# Editing an antibody against a bacterial Nif3-like protein

The target is a bacterial Nif3-like dinuclear metal center hexameric protein.

Target sequence, possibly a single domain: MSNVQQLLEQYVKAVRFPDVSGFEILELLDIRSSLALRESELDEAQQAQLEEADSLFLHHIPLLYERISTLGPLSELRRRAAVPCSHWWWYLEKLVLREPIKG

Starting antibody Fv, numbered sequentially along each chain: VH: QVQLVQSGAEVKKPGSSVKVSCKASGYTKRFTYIHWVRQAPGQGLEWMGVILPLFDLSDYNQRFKGRVTITADESTSTAYMELSSLRSEDTAVYYCARSDSVSFEFDYWGQGTLVTVSS VL: DIVMTQTPLSLSVTPGQPASISCRSSRSVDDYSFNYSVHWYLQKPGQSPQLLIYKASNRFIGVPDRFSGSGSGTDFTLKISRVEAEDVGVYYCSQGTHTQITFGQGTKLEIK

Here is the predicted structure of the unmutated complex.
């Protein structure tokens, strides 16, 4: 089964080319959440790829935040997605301001 | 198997509104987009808009100038398209179609709903 | 809006012969993340459209391998290696780049 490998490849590609629409960024956040649920399936090489991709994500936060904000407030998007606060990639408005993510 | 079942044909007068439903059944992905596409008699396909029901996010073809409203009810897995200020040119078959990707290929289509606008 | 122009608009083919349908976009649709949100559909007489090819070249499940898609930039092609009677109908290309979807005018395929 290469399902988790496909998710990882999608995430890596998306963070390398982040200048896309808000809908595309919303899908990116969902892909990263899916990877988090399956993190135990990643081998050491895949975990390293995920960490590198997360670093690229963090580098692009201002652009990602700008684009996803066209859809509406992130707090409302998180509420509808019912995501846990441990999924830090859903908290772009706090990451831009370097605020703690606390419930 | 995914199925999209639409409401029945309607006959409308100019100036009125129509609301067509599209019930999705079978497997639906969490990020499922429902699109509306219409086809006038003997004509091609015209995209009207999209909704992502999980987030209540929609977008529209600007050619309709705010006459179209797309909504969804997640509890019934049903999307709705309402077209207002109907004209005779709005006579068409209205389709709903599904995508589970932002590349917006439409992998499953409803059976179509004929809306006839006549005086 | 991106205009999708199909050629030819009508095609009459002897069974067993190949067919080729072209779709040209008014602007480049190259997008490094999505790689061409250009898709092909067949609408058989009296039916809803059905997906044949997605993202320019990927055959949808259940579609016979005599159908293939290719192209990049502004030029995209659907090919049928050997036309069969059940292939009659109207073929549409579409583009879905950045949420404003547009369709080509359609190409009617008939058996000669």
């Amino acid at each position: 089964m290469s399902n988790v490998q496909q998710l990882l490849e999608q995430y890596v590609k998306a963070v390398r080319f982040p200048d896309v629409s808000g809908f595309e960024i919303l899908e990116l956040l969902d892909i990263r959440s899916s990877l988090a649920l399956r993190e135990s399936e990643l081998d050491e090489a895949q975990q390293a790829q995920l960490e590198e991709a997360d670093s690229l994500f963090l580098h692009h936060i201002p652009l990602l935040y700008e684009r996803i904000s066209t859809l509406g407030p992130l707090s409302e998007l998180r509420r509808r997605a019912a995501v846990p606060c441990s999924h830090w990639w859903w908290y772009l408005e706090k990451l831009v301001l370097r605020e703690p993510i606390k419930g | 198997q995914v199925q999209l079942v639409q409401s029945g044909a309607e006959v409308k007068k100019p100036g009125s509104s129509v609301k067509v439903s599209c019930k999705a059944s079978g497997y639906t992905k969490r990020f499922t987009y429902i699109h509306w596409v219409r086809q006038a008699p003997g004509q091609g396909l015209e995209w009207m808009g999209v909704i992502l029901p999980l987030f209540d996010l929609s977008d529209y073809n600007q050619r309709f100038k705010g006459r179209v409203t797309i909504t969804a009810d997640e509890s019934t897995s049903t999307a709705y398209m309402e077209l207002s200020s109907l004209r005779s040119e709005d006579t068409a078959v209205y389709y709903c179609a599904r995508s589970d990707s932002v590349s917006f290929e439409f992998d499953y289509w409803g059976q179509g709903t004929l809306v006839t606008v006549s005086s | 809006d991106i205009v999708m122009t199909q050629t030819p608009l009508s095609l009459s083919v002897t069974p067993g012969q190949p067919a080729s349908i072209s779709c040209r976009s008014s602007r480049s649709v190259d997008d490094y993340s999505f790689n061409y949100s250009v898709h092909w559909y067949l609408q058989k007489p009296g039916q809803s459209p059905q997906l044949l090819i997605y993202k320019a070249s990927n055959r949808f499940i259940g579609v016979p391998d005599r159908f293939s898609g290719s192209g990049s930039g502004t030029d995209f092609t659907l090919k049928i290696s050997r036309v069969e009677a059940e292939d009659v109908g109207v073929y549409y290309c579409s583009q879905g780049t950045h949420t404003q979807i547009t369709f080509g005018q359609g190409t009617k395929l008939e058996i000669k």

All structures and effects on binding here were computed, and none was measured.

## 1. Heavy Phe31Asp and Leu57Tyr

In the starting design, the first reference, heavy Phe31 lay against target Leu26 and Asp30, and heavy Leu57 against target Phe23 and Leu71. Basically, the two edits pushed predicted binding far downward. The mutant had no reliable pose. Aspartate may have been repelled by target Asp30, or tyrosine may have crowded the leucine's niche.

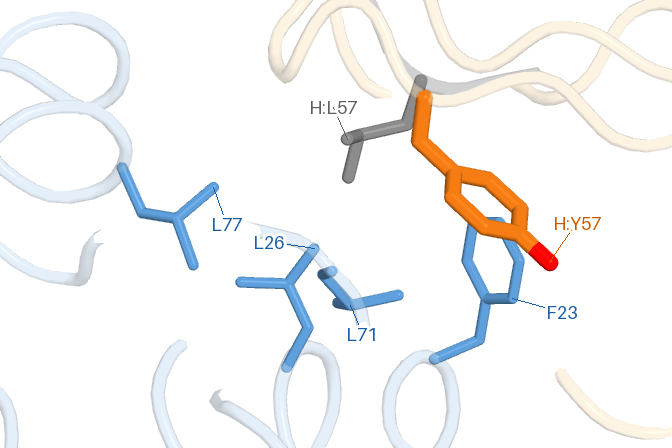
Heavy Leu57Tyr overlaid on the reference pose near target Phe23, Leu26, Leu71 and Leu77, with the old side chain gray, the new one orange and target residues blue. Only one of the repeated predictions is pictured each time, with dashes for its possible hydrogen bonds; only those that persist from model to model count as bonds in the text.

## 2. Light Ser33Asn and Gly96Ser

Light Ser33 hydrogen-bonded to the backbone of target Phe17, while light Gly96 made no consistent contact. For this pair, predicted binding worsened sharply, and the antibody could not be placed with confidence. Replacing glycine can strain a loop, but the contacts did not establish a cause.

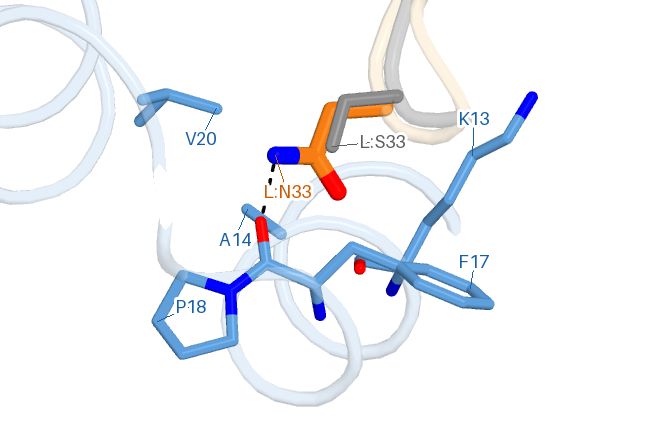
Light Ser33Asn near target Lys13, Phe17 and Val20.

## 3. Heavy Phe31Met and Tyr33Met

Heavy Phe31 covered target Leu26 and Asp30, and heavy Tyr33 met target Phe23. Relative to the reference, the double methionine mutant probably bound far worse. Its pose was uncertain. Methionine is hydrophobic but flexible, so it may have been a poor substitute for flat, rigid rings.

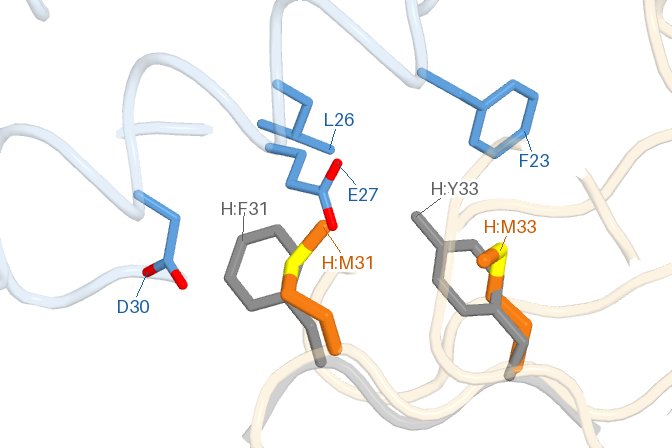
Heavy Phe31Met and Tyr33Met beside target Phe23, Leu26, Glu27 and Asp30.

## 4. Heavy Tyr33Ala and Val102Asp

Heavy Tyr33 and Val102 both touched target Phe23, and the valine also reached target Glu24 and Glu27. Together, the edits drove modelled binding steeply down, leaving no dependable pose. Alanine removed a ring and aspartate brought negative charge toward two glutamates, either of which could have hurt.

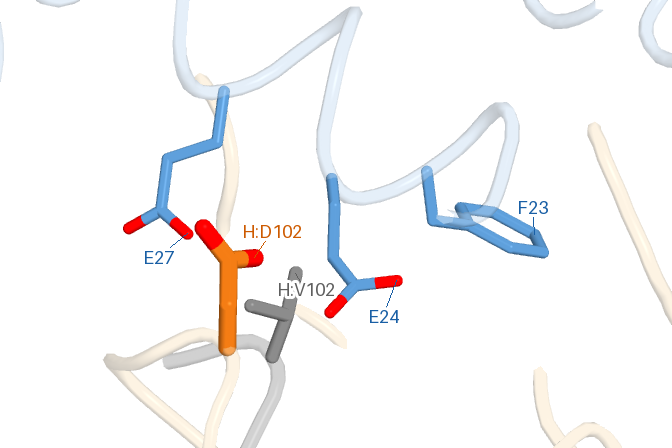
Heavy Val102Asp overlaid on the reference pose by target Phe23, Glu24 and Glu27.

## 5. Heavy Tyr33Leu and light Asn35Arg

Heavy Tyr33 rested on target Phe23, and light Asn35 only grazed target Lys13. The computed consequence of these edits was much weaker binding, with no settled placement. Like methionine and alanine, leucine may have failed to replace the aromatic contact, though arginine near a lysine was also suspect.

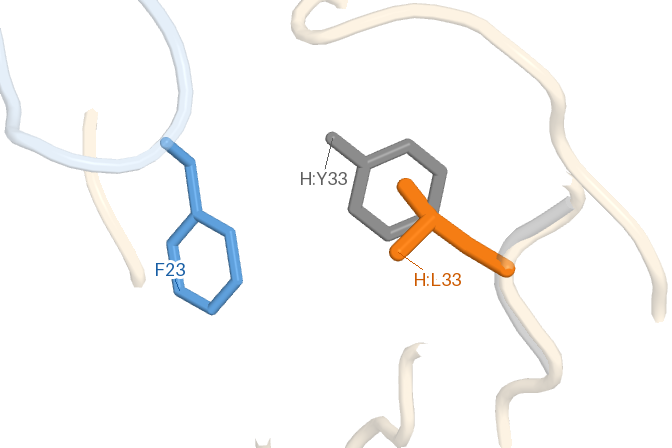
Heavy Tyr33Leu overlaid on the reference pose beside target Phe23.

## 6. Heavy Arg30Ile and light Ser33Lys

Heavy Arg30 formed a salt bridge with target Asp30 and a hydrogen bond to the backbone of target Ala81. Light Ser33 bonded to the backbone of target Phe17. Against the reference, this mutant was expected to bind far worse. No trustworthy pose emerged. Isoleucine can make neither of the arginine's bonds, a plausible cause.

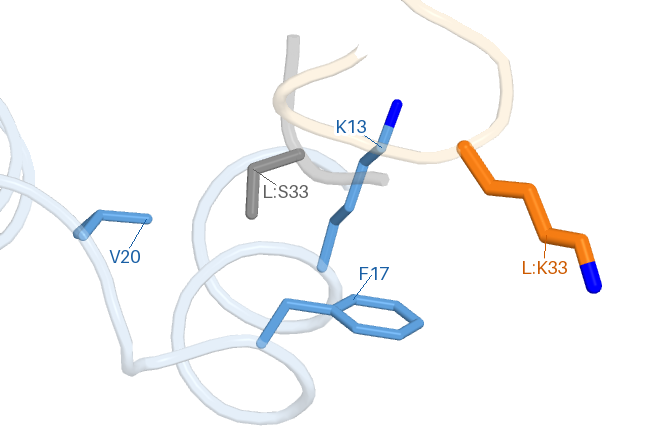
Light Ser33Lys overlaid on the reference pose near target Lys13, Phe17 and Val20.

## 7. Heavy Leu52Trp and Phe55Val

Heavy Leu52 touched target Phe23, while heavy Phe55 nestled among target Leu26, Leu77, Arg80, Ala81 and Trp90. Basically, the pair sent predicted binding far lower, and the docking became unreliable. Valine probably underfilled that largely hydrophobic pocket, and tryptophan may have been too bulky beside target Phe23.

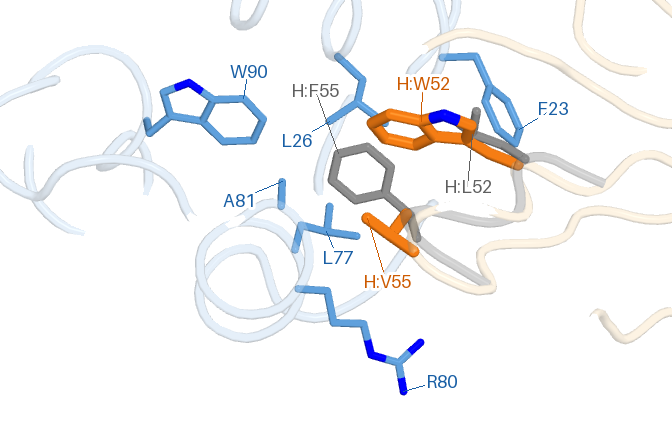
Heavy Leu52Trp and Phe55Val among target Phe23, Leu26, Leu77, Arg80, Ala81 and Trp90.

## 8. Heavy Arg30Asn and light Asp31Lys

Heavy Arg30 held target Asp30 and Ala81, while light Asp31 sat near the like-charged target Glu24. Here, predicted binding worsened.

Light Lys31 leaned on target Glu24 and formed a salt bridge with it, and heavy Leu57 picked up target Leu77. Heavy Asn30, however, had no lasting contact. Losing the arginine's bonds may have cost more than the new charge pair returned.

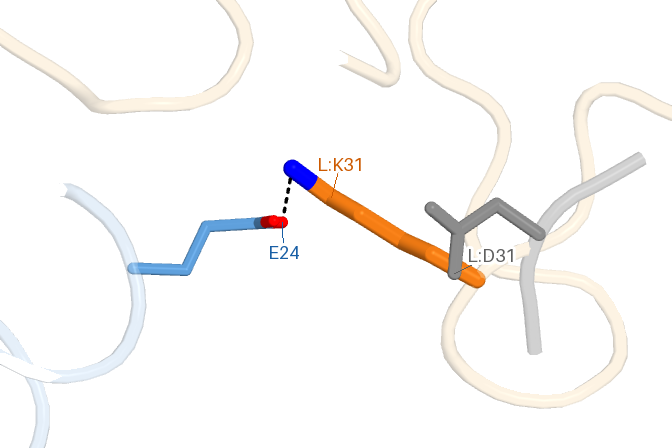
Light Asp31Lys beside target Glu24.

## 9. Heavy Arg30Ile and light Phe34His

Heavy Arg30 paired with target Asp30, and light Phe34 lay against target Glu24. Relative to the reference, the mutant probably bound much more weakly. It had no convincing pose. Every replacement of this arginine had accompanied a setback, suggesting that its bonds mattered, though the more polar histidine may have contributed.

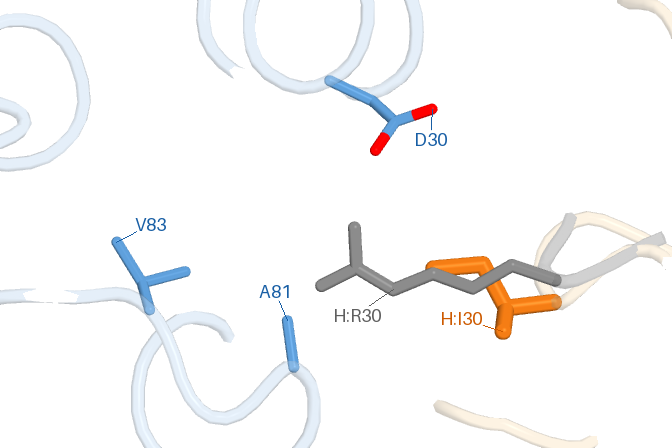
Heavy Arg30Ile near target Asp30, Ala81 and Val83.

## 10. Heavy Leu57Met and light Asp31Lys

Heavy Leu57 contacted target Phe23 and Leu71, and light Asp31 faced target Glu24. These edits pushed computed binding strongly downward, and the pose was unresolved. Since the lysine had formed a salt bridge in mutant 8, suspicion fell on methionine, which, like tyrosine, may have been too long for this spot.

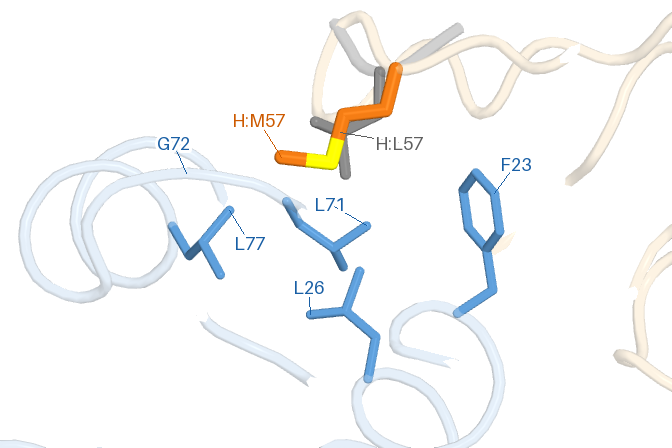
Heavy Leu57Met among target Phe23, Leu26, Leu71 and Leu77.

## 11. Heavy Asp56Asn and Val102Gln

Heavy Asp56 brushed target Arg80, and heavy Val102 met target Phe23, Glu24 and Glu27. The predicted result was weaker binding, without a secure pose. Asparagine gave up a negative charge near the arginine, while glutamine may have needed more room than the valine's site offered.

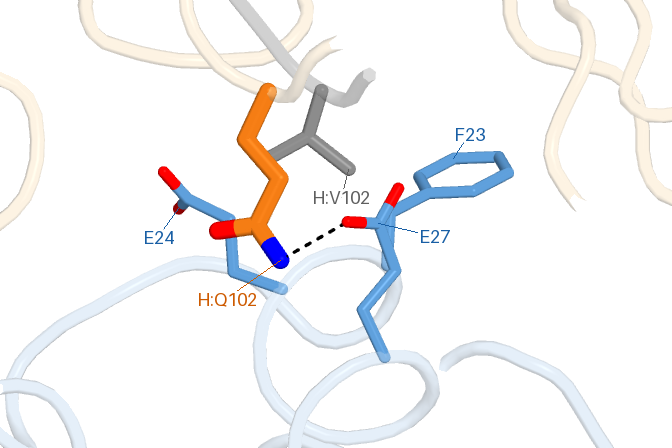
Heavy Val102Gln by target Phe23, Glu24 and Glu27.

## 12. Heavy Leu54Phe and Phe55Tyr

Heavy Leu54 only skimmed target Arg80, and heavy Phe55 occupied the pocket of target Leu26, Leu77, Arg80, Ala81 and Trp90. Relative to the reference, this mutant probably bound far better, and it became the new reference.

Heavy Phe54 lay against target Arg80 and hydrogen-bonded to it through its own backbone. Heavy Tyr55 kept the pocket contacts except target Trp90, and heavy Leu57 gained target Leu77. An aromatic face suits arginine's flat, charged end, which may explain the gain, but neither edit was tried alone.

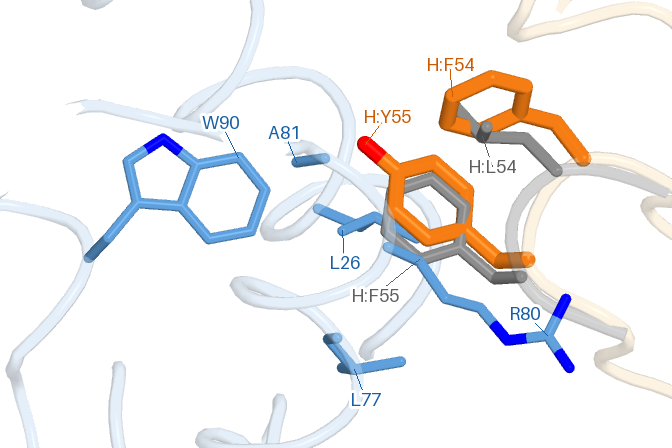
Heavy Leu54Phe and Phe55Tyr with target Leu26, Leu77, Arg80, Ala81 and Trp90.

## 13. Heavy Phe54Ile and light Asn35Tyr

In the new reference, heavy Phe54 engaged target Arg80, and light Asn35 hydrogen-bonded to target Glu24. Basically, these edits pushed predicted binding far down. The antibody had no clear placement. Isoleucine, like the original leucine, lacked a ring to lay against the arginine, and tyrosine may have been too large to keep the asparagine's bond.

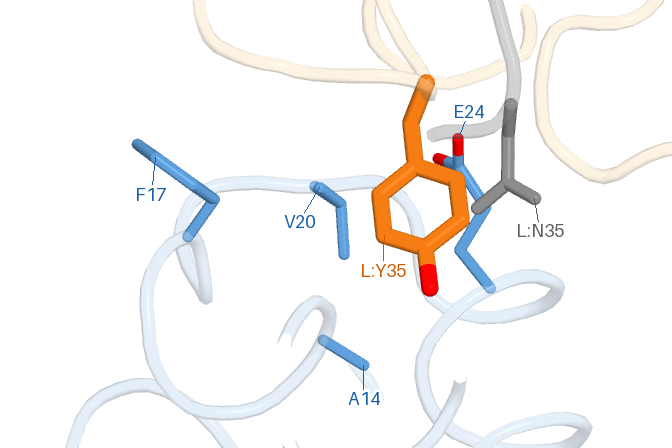
Light Asn35Tyr near target Phe17, Val20 and Glu24.

## 14. Heavy Val102Ser and light Ser33Lys

Heavy Val102 touched target Phe23, Glu24 and Glu27, while light Ser33 no longer had a regular contact. With this pair, predicted binding improved, and the mutant took over as the reference.

Heavy Ser102 still met target Phe23 and Glu24, and it hydrogen-bonded to target Glu27 through both backbone and side chain. Light Lys33 found no stable partner. Serine was thus the likelier contributor, being a hydrogen-bond donor without aspartate's charge or glutamine's length. The lysine's presence here also suggested that heavy Arg30Ile was the main problem in mutant 6.

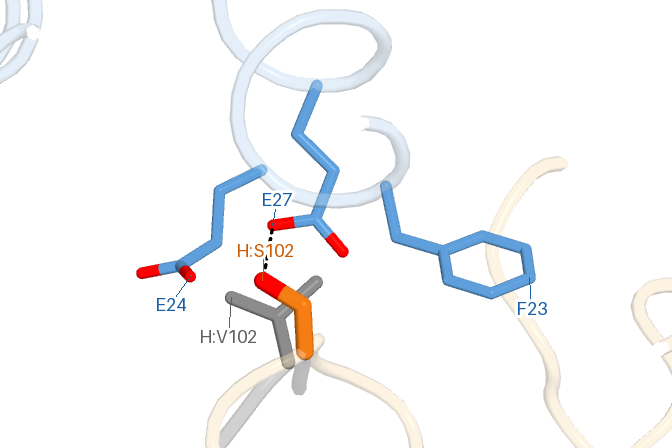
Heavy Val102Ser beside target Phe23, Glu24 and Glu27.

## 15. Heavy Ser101Asp and light Tyr32Thr

Heavy Ser101 made glancing contact with target Glu27, and light Tyr32 rested on target Val20. Compared with the reference, the mutant probably bound about the same, so neither edit was kept. Heavy Asp101 stayed marginal to target Glu27, while light Thr32 met target Phe17 instead. Both positions seemed peripheral enough to tolerate these changes.

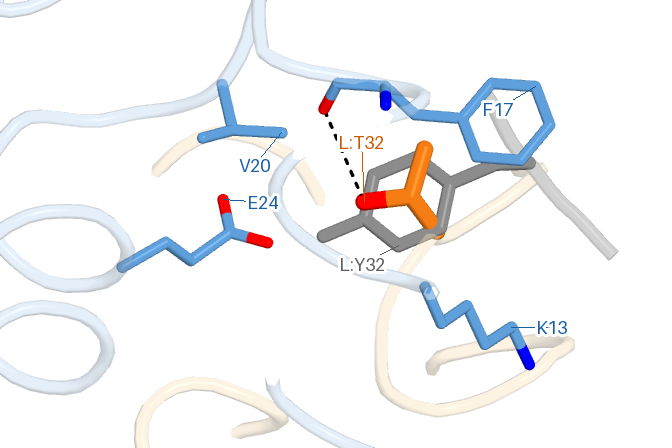
Light Tyr32Thr near target Lys13, Phe17, Val20 and Glu24.

## 16. Heavy Leu57Val and light His98Asn

Heavy Leu57 touched target Phe23, Leu71 and Leu77, and light His98 had no persistent contact. These edits moved modelled binding upward, and both entered the reference.

Heavy Val57 kept target Phe23 and Leu71 but lost Leu77, while light Asn98 grazed target Val20, Ser21 and Arg67. Heavy Val50 and Asp59 joined in on target Phe23, and heavy Tyr55 reached target Trp90. Unlike tyrosine or methionine, compact valine may have let its neighbours settle closer, although the asparagine could share the credit.

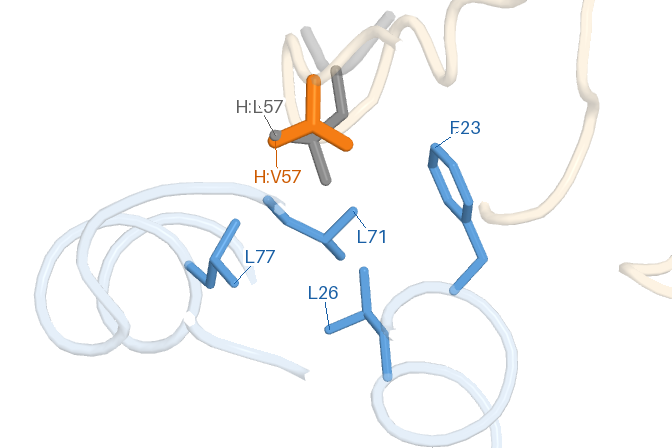
Heavy Leu57Val among target Phe23, Leu26, Leu71 and Leu77.

## 17. Heavy Phe54Glu and Tyr55Val

Heavy Phe54 lay on target Arg80, and heavy Tyr55 filled the pocket running from target Leu26 to Trp90. Predicted binding fell drastically, and no credible pose remained. Glutamate might have paired with the arginine, but it did not rescue a mutant missing both rings. As in mutant 7, valine was probably too small for the pocket.

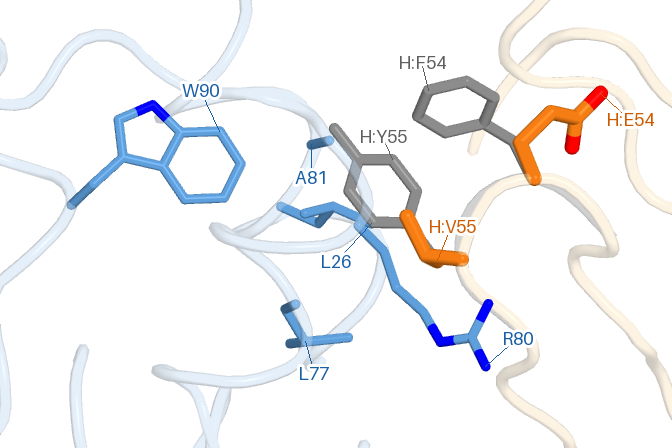
Heavy Phe54Glu and Tyr55Val with target Leu26, Leu77, Arg80, Ala81 and Trp90.

## What this target wants from a binder

The best design was mutant 16, which carried heavy Leu54Phe, Phe55Tyr, Leu57Val and Val102Ser with light Ser33Lys and His98Asn. It had a confidently modelled interface and was predicted to bind far better than the start.

Final sequence: VH: QVQLVQSGAEVKKPGSSVKVSCKASGYTKRFTYIHWVRQAPGQGLEWMGVILPFYDVSDYNQRFKGRVTITADESTSTAYMELSSLRSEDTAVYYCARSDSSSFEFDYWGQGTLVTVSS VL: DIVMTQTPLSLSVTPGQPASISCRSSRSVDDYKFNYSVHWYLQKPGQSPQLLIYKASNRFIGVPDRFSGSGSGTDFTLKISRVEAEDVGVYYCSQGTNTQITFGQGTKLEIK

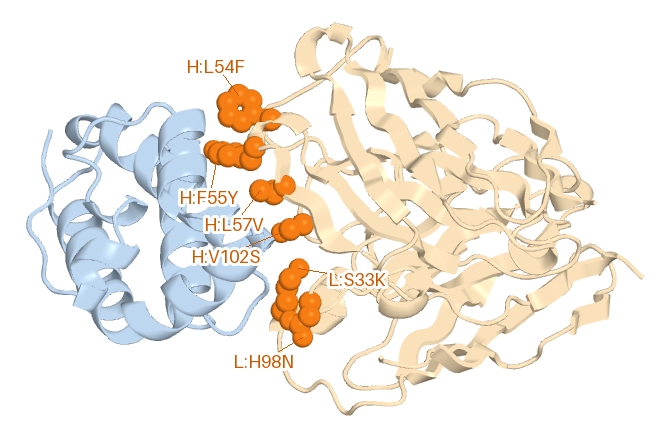
The final complex, with the target pale blue, the antibody pale orange and side chains that differ from the start as orange spheres.

Edits always came in pairs, so preferences at single positions remain inferences. The predictions favored surrounding target Phe23, chiefly with aromatic and compact hydrophobic side chains: heavy Tyr33, Val50, Leu52, Val57 and Phe104, joined by heavy Asp59, Ser102 and light Thr99. They also favored rings at heavy 31 over target Leu26, at heavy 54 against target Arg80, and at heavy 55 in the neighbouring pocket.

Around that core, they favored complementary polar groups. In the final model, heavy Arg30 formed a salt bridge with target Asp30, heavy Asp56 with target Arg80, and light Lys33 now with target Glu24. Heavy Tyr33 and the small, neutral Ser102 hydrogen-bonded to target Glu27.

The predictions argued against losing heavy Arg30, removing the rings at heavy 31, 33, 54 or 55, enlarging heavy 52 or 57, and placing aspartate at heavy 31 or 102, where it would face the target's acidic side chains.